User: What surface of TubR, a DNA-binding transcriptional repressor from Bacillus, does this nanobody cover?

Target: MNRDHFYTLNIAEIAERIGNDDCAYQVLMAFINENGEAQMLNKTAVAEMIQLSKPTVFATVNSFYCAGYIDETRVGRSKIYTLSDLGVEIVECFKQKAMEMRNL

Starting nanobody: QLQLQESGPGLVKPSETLSLTCTVSGGSISSGPYLWSWIRQPPGKGLEWIGHIINGFFAYYNPSLENRVTISVDTSKNQFSLKLSSVTAADTAVYYCARATLLRGKAHDYMYRGQGTLVTVSS

Computed backbone of the complex, before any changes:
């Protein structure tokens, strides 16, 4: 076997897994504001937007950072997160599917 | 025990705006990926899809109505709303709010919908 070969999920497979996990879905979509634009949040702000326990939300944010769905930036002592390019593509999968399901 | 209930005026004058609210209980409108939907049934006709919104931010509308329709969400009240402007008698119908599942990729499943509310457009 080629040791450099990695089995990875495509964008649509990632979106399906996130969409089947309510906490994962809510955490990802917290990075979209009410105008449909990406926004920057710290972990506490994400947890305040979601009616799930802080430990569960924080664990999901950490896993998203490790998976590359969100990027981390330091501002002073604070860690601020935003959607990565990959995170944006995952959100676009949900948007495209919703558009395709309009009245057809 | 997800429940959806429509509320709003049952009588609207021509040229005015029809405004309805759907209150969701037993679940969160931020959960997903669900399509929070408005549909209607004019007297003696079949169901007509008006539009839907995913996660409160991305709304998609029936092309025949899109110039007159707005769907919005109030997450703090767990509600979503319909506004249909410049109404005529043709907009008289029973209006329903409903939830559809995004990831099935097939015809909308409106298993979870409200009782419906009649809105009559008349002088």
């Amino acid at each position: 076997m080629n040791r450099d070969h990695f089995y990875t999920l495509n964008i649509a497979e990632i979106a399906e897994r996130i969409g089947n996990d309510d906490c994962a879905y809510q955490v990802l979509m917290a990075f979209i504001n009410e105008n449909g634009e990406a926004q920057m949040l710290n972990k506490t702000a994400v947890a305040e937007m979601i009616q799930l326990s802080k430990p569960t939300v924080f664990a999901t944010v950490n896993s998203f950072y490790c998976a590359g769905y969100i990027d981390e930036t330091r501002v002073g002592r604070s860690k601020i997160y935003t959607l990565s390019d990959l995170g944006v593509e995952i959100v676009e999968c949900f948007k495209q599917k919703a558009m395709e399901m309009r009245n057809l | 025990q997800l429940q959806l209930q429509e509320s709003g005026p049952g009588l609207v004058k021509p040229s005015e705006t029809l405004s309805l609210t759907c209150t969701v209980s037993g679940g969160s409108i931020s959960s997903g990926p669900y399509l929070w939907s408005w549909i209607r049934q004019p007297p003696g006709k079949g169901l007509e899809w008006i539009g839907h919104i995913i996660n409160g931010f991305f709304a998609y509308y029936n092309p025949s109505l899109e110039n007159r329709v707005t769907i919005s969400v109030d997450t703090s009240k767990n509600q979503f709303s319909l506004k249909l402007s410049s109404v005529t008698a043709a907009d008289t119908a029973v209006y329903y709010c409903a939830r559809a599942t995004l990831l099935r990729g097939k015809a909308h499943d409106y298993m979870y919908r409200g009782q419906g509310t009649l809105v009559t457009v008349s002088s």

Reply: It covers a mostly helical surface, formed by target residues from Gly19 to Gly36 and from Phe94 to Asn103. Numbering is sequential along each chain, with no antibody scheme. All structures and outcomes here are computed, so experiments might show something different.

User: Would swapping binder leucine 35 to isoleucine and leucine 102 to tyrosine help or hurt?

Reply: Hurt badly, the predictions say. Both leucines rest against target Ala98 and Met101, and Leu102 also reaches Phe94 and Lys97. The variant has no reliable pose. Altered branching or aromatic bulk may spoil a close fit, but neither swap can be blamed alone.

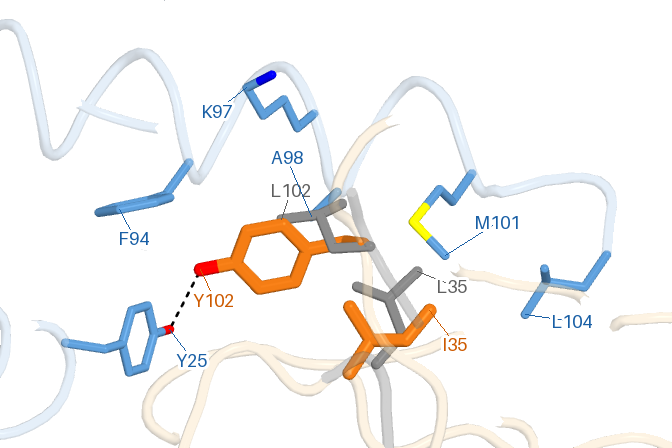
Leucine 35 to isoleucine and leucine 102 to tyrosine near target Ala98 and Met101, with old side chains gray, new ones orange and target residues blue. Throughout, dashed lines are the polar contacts of just the one model drawn; a bond that most other predictions lack is treated as absent in the text.

User: Rate phenylalanine 57 to tyrosine as positive, negative, or null for affinity.

Reply: Null, by prediction, so the starting design remains the current lead. Either ring lies against target Asn33 and Glu34, and the added hydroxyl finds no evident partner.

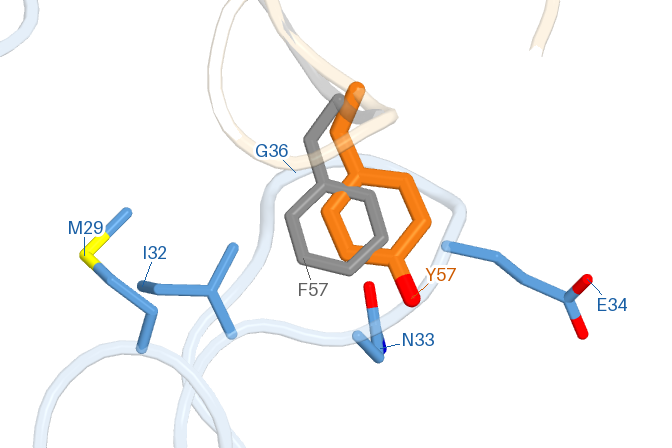
Phenylalanine 57 to tyrosine, with target Asn33 and Glu34.

User: Should I expect glycine 105 to isoleucine to boost binding?

Reply: No, expect a decline. Gly105 in CDR3 has no lasting target contact, and isoleucine only grazes target Met101. A branched residue may restrict the loop while offering little in return.

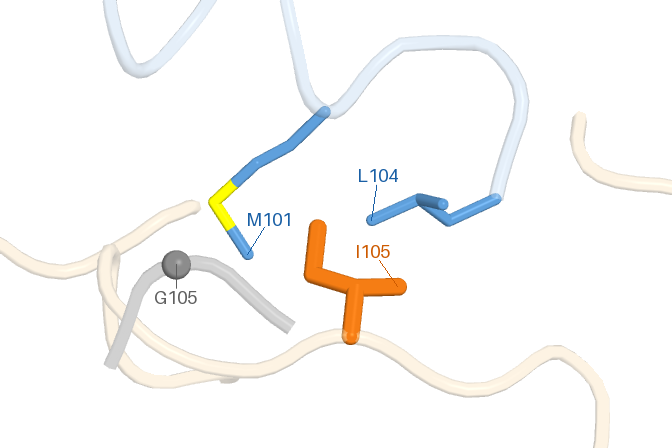
Glycine 105 to isoleucine, with target Met101 and Leu104 and the old binder overlaid on the new pose.

User: Quick sanity check on asparagine 55 to tyrosine: gain, loss, or wash?

Reply: A predicted loss. Binder Asn55 touches target Met29, while tyrosine reaches Tyr25 as well. The added contact doesn't explain the decline, though the ring may be too bulky here.

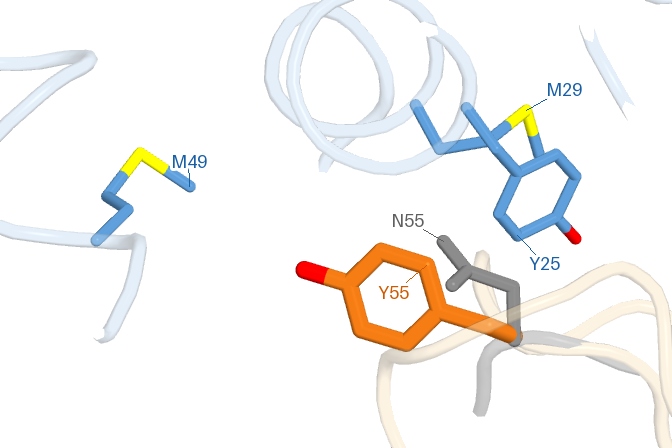
Asparagine 55 to tyrosine, with target Tyr25 and Met29.

User: Which direction does binding move with isoleucine 54 to leucine plus alanine 107 to proline?

Reply: Upward, as modelled, and both enter the current lead. Leucine keeps isoleucine's contacts with target Phe94 and Ala98 and adds Lys95. Proline meets target Leu104, where alanine has no steady partner. Better packing or a stiffer CDR3 could contribute, but this round can't separate them.

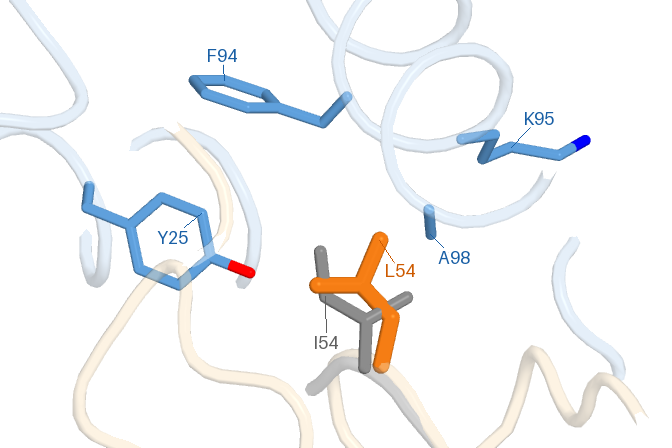
Isoleucine 54 to leucine, with target Phe94, Lys95 and Ala98.

User: If serine 31 to leucine were the only difference from the current lead, would binding remain the same?

Reply: Yes, predicted binding is about the same, and serine stays. Its hydrogen bond to target Asp22 gives way to a light touch on Gln26, while binder Asn55 picks up target Tyr25. That bond seems dispensable.

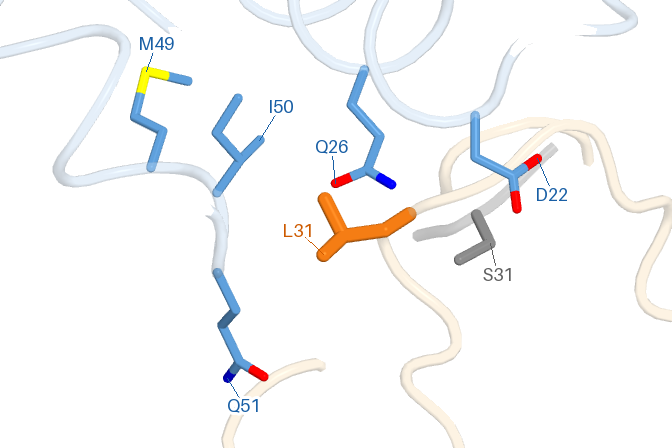
Serine 31 to leucine, with target Asp22 and Gln26.

User: Would phenylalanine 58 to methionine help or hurt?

Reply: It is predicted to hurt. The ring spans target Ile32, Gly36 and Lys95, whereas methionine keeps only Lys95. A slim, flexible chain probably bridges the target's loop and helix less well.

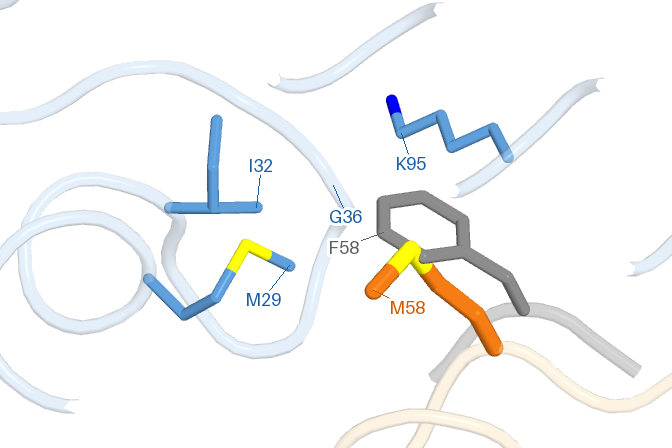
Phenylalanine 58 to methionine, with target Ile32, Gly36 and Lys95.

User: Rate proline 33 to valine: positive, negative, or null?

Reply: Strongly negative, by prediction. Both residues touch target Gly19, Tyr25 and Phe94, but binder Ser31 loses target Asp22 and binder Pro107 loses target Leu104. Valine's branching may shift how the nanobody sits.

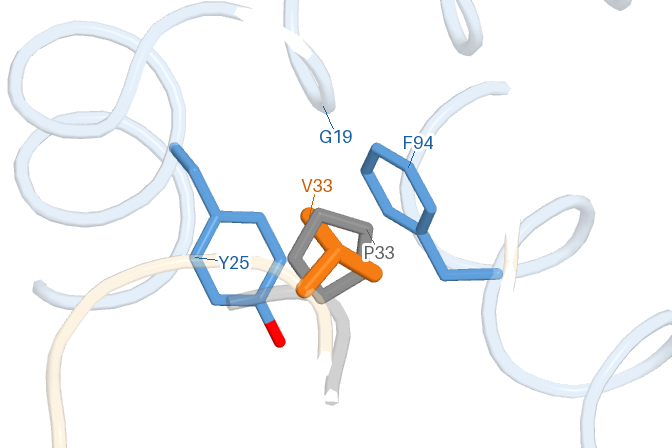
Proline 33 to valine, with target Gly19, Tyr25 and Phe94.

User: Should I expect a boost from proline 33 to methionine with glycine 105 to tyrosine?

Reply: No, expect a steep decline. Methionine keeps target Gly19 but loses Tyr25 and Phe94, and binder Leu102 also leaves Phe94. Position 105 has no steady contact either way. Methionine may be too long, though the tyrosine could also disturb CDR3.

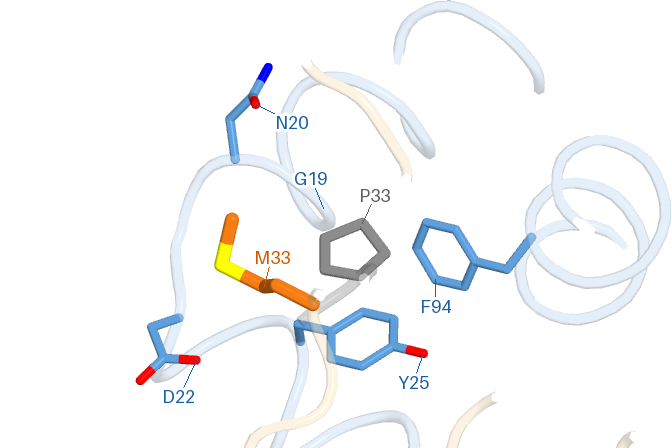
Proline 33 to methionine, with target Gly19, Tyr25 and Phe94.

User: Quick check on phenylalanine 57 to isoleucine: gain, loss, or wash?

Reply: A computed gain, which joins the current lead. Isoleucine keeps target Glu34 and trades Asn33 for Ile32, plausibly a better partner for an aliphatic chain. Elsewhere, binder Trp49 gains target Asn103, while binder Pro107 loses target Leu104.

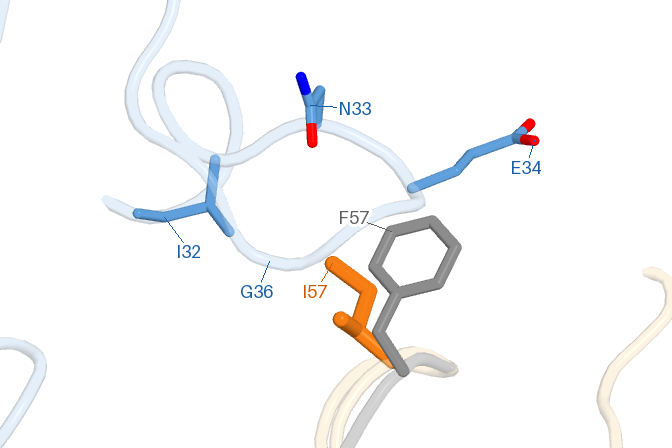
Phenylalanine 57 to isoleucine, with target Ile32, Asn33 and Glu34.

User: Which way does binding move with histidine 108 to glycine?

Reply: Upward in the predictions, so glycine is carried forward. Histidine lies against target Asn103 and Leu104, and glycine merely brushes Asn103. However, binder Pro107 now reaches target Met101 and Asn103, and binder His52 reaches target Arg102. Removing a side chain may let other residues settle closer.

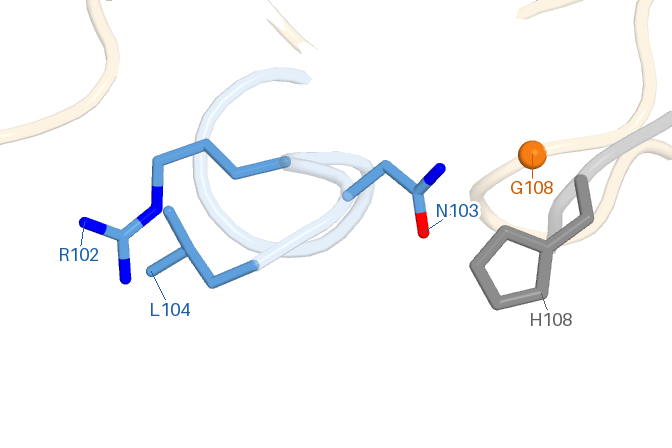
Histidine 108 to glycine, with target Arg102, Asn103 and Leu104.

User: If asparagine 55 to aspartate and glycine 105 to proline were the only differences from the current lead, would binding remain the same?

Reply: No, it is expected to decrease. Aspartate keeps target Tyr25 and Met29 and adds a hydrogen bond to Tyr25, while proline loses glycine's faint touch on target Met101. Binder Ile57, Tyr60 and Pro63 lose contacts too. Partly burying a charge or constraining the loop could outweigh the new bond.

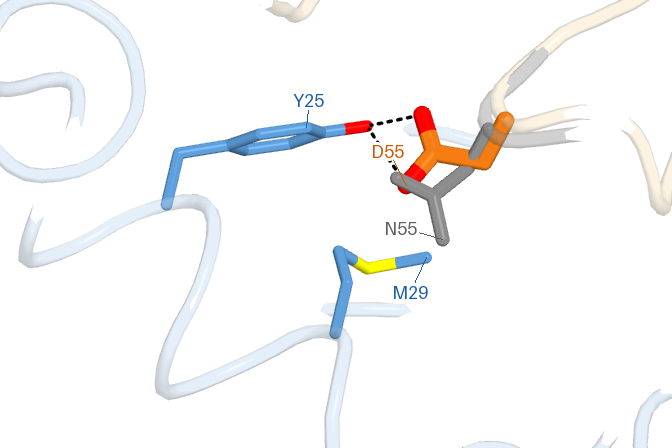
Asparagine 55 to aspartate, with target Tyr25 and Met29.

User: Would glycine 32 to tyrosine with proline 107 to isoleucine help or hurt?

Reply: Hurt, as modelled. Tyrosine lies along target Asn20, Asp21 and Asp22 but gives up glycine's backbone hydrogen bond to Asp22. Isoleucine loses proline's hold on target Met101 and Asn103. Either swap could be responsible.

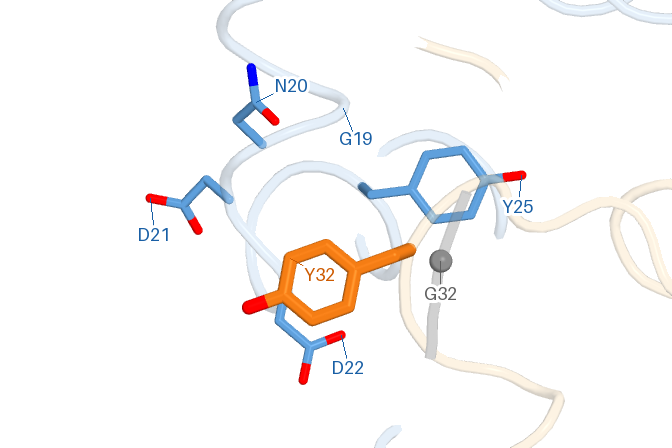
Glycine 32 to tyrosine, with target Asn20, Asp21 and Asp22.

User: Rate proline 107 to tryptophan as positive, negative, or null.

Reply: Negative, by prediction. Proline sits against target Met101 and Asn103, yet the much larger tryptophan finds no stable contact. Proline's compact ring probably helps shape the loop for this spot.

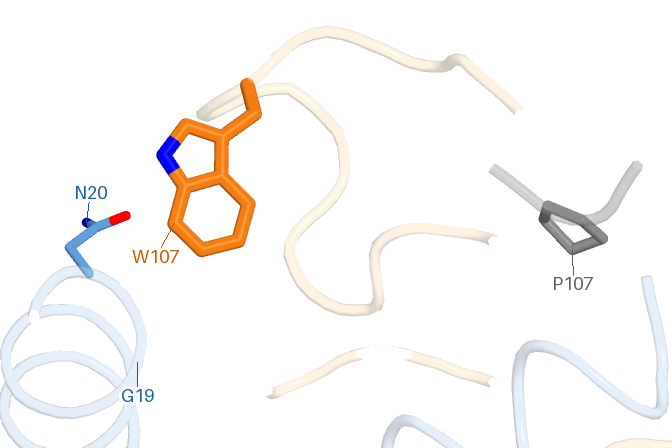
Proline 107 to tryptophan, with target Gly19 and Asn20 and the old binder overlaid on the new pose.

User: Should I expect asparagine 55 to valine plus leucine 102 to valine to boost binding?

Reply: No, expect a large drop. Position 55 still touches target Tyr25 and Met29. Binder Val102 keeps target Lys97 and Ala98 and gains Met101, but loses Phe94, as does binder Leu103. Shorter reach is a plausible cause, although losing the polar amide at 55 may also matter.

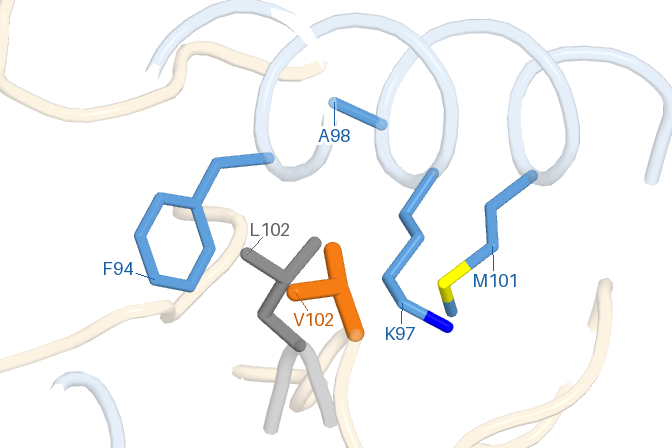
Leucine 102 to valine, with target Phe94, Lys97, Ala98 and Met101.

User: Sanity check on phenylalanine 58 to glutamate: gain, loss, or wash?

Reply: A large predicted loss, with no dependable pose. Glutamate might look like a partner for target Lys95, but the ring's contacts with Ile32, Gly36 and that lysine are probably nonpolar, and a carboxylate would replace them poorly.

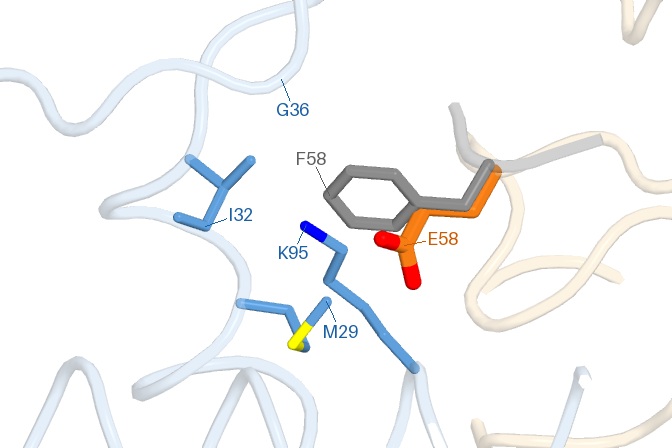
Phenylalanine 58 to glutamate, with target Ile32, Gly36 and Lys95 and the variant overlaid on the earlier pose.

User: Which direction does binding move with proline 33 to alanine and methionine 111 to aspartate?

Reply: Upward, as computed, and both join the current lead. Alanine keeps proline's contacts with target Gly19 and Tyr25. New hydrogen bonds link the binder's Ser31 backbone to target Gln26, and binder Arg104 to target Asn20. Alanine may let CDR1 relax, but position 111, without steady target contact before or after, could act indirectly.

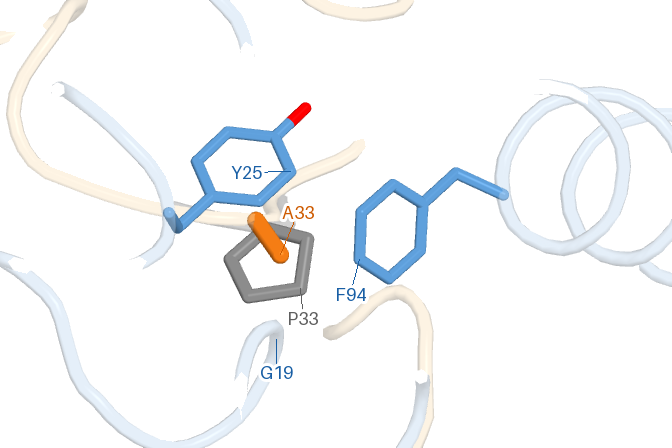
Proline 33 to alanine, with target Gly19, Tyr25 and Phe94.

User: If lysine 106 to glutamate were the only difference, would binding remain the same?

Reply: Yes, roughly, in the predictions, so lysine stays. Either residue only skims target Met101, which may be why reversing the charge matters little.

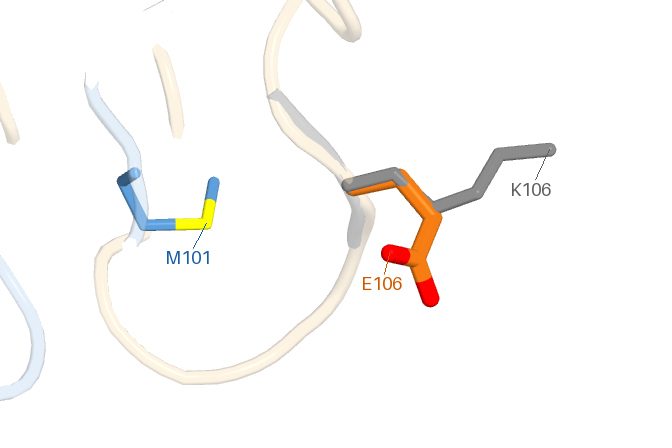
Lysine 106 to glutamate, with target Met101.

User: Which design comes out best overall?

Reply: The current lead, which is predicted to bind far better than the start and has a confidently modelled interface. It carries Ala33, Leu54, Ile57, Pro107, Gly108 and Asp111.

Its sequence: QLQLQESGPGLVKPSETLSLTCTVSGGSISSGAYLWSWIRQPPGKGLEWIGHILNGIFAYYNPSLENRVTISVDTSKNQFSLKLSSVTAADTAVYYCARATLLRGKPGDYDYRGQGTLVTVSS

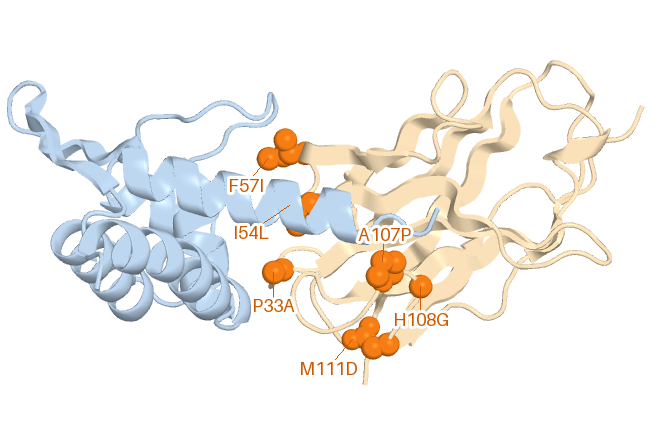
The whole final complex, with the target pale blue, the binder pale orange and side chains that differ from the start as orange spheres.

User: What does this target want from a binder?

Reply: The predictions favor nonpolar packing along the target helix from Phe94 to Met101, supplied by binder Leu35, Leu54 and Leu102. Binder His52 and Tyr60 hydrogen-bond to that helix's backbone and Trp49 covers the target's tail, though no round varies them. At the target loop around Ile32, the preference is for an aromatic ring at binder position 58 and isoleucine at 57.

Elsewhere on the binder, they favor compact residues: alanine at 33 against target Gly19 and Tyr25, asparagine at 55 beside target Tyr25 and Met29, proline at 107, and glycine at 105 and 108.

They disfavor methionine or glutamate at 58, valine at 33, tyrosine at 55, and bulk at 105 or 107. Replacing binder Leu102 also looks risky, although that evidence comes only from paired swaps.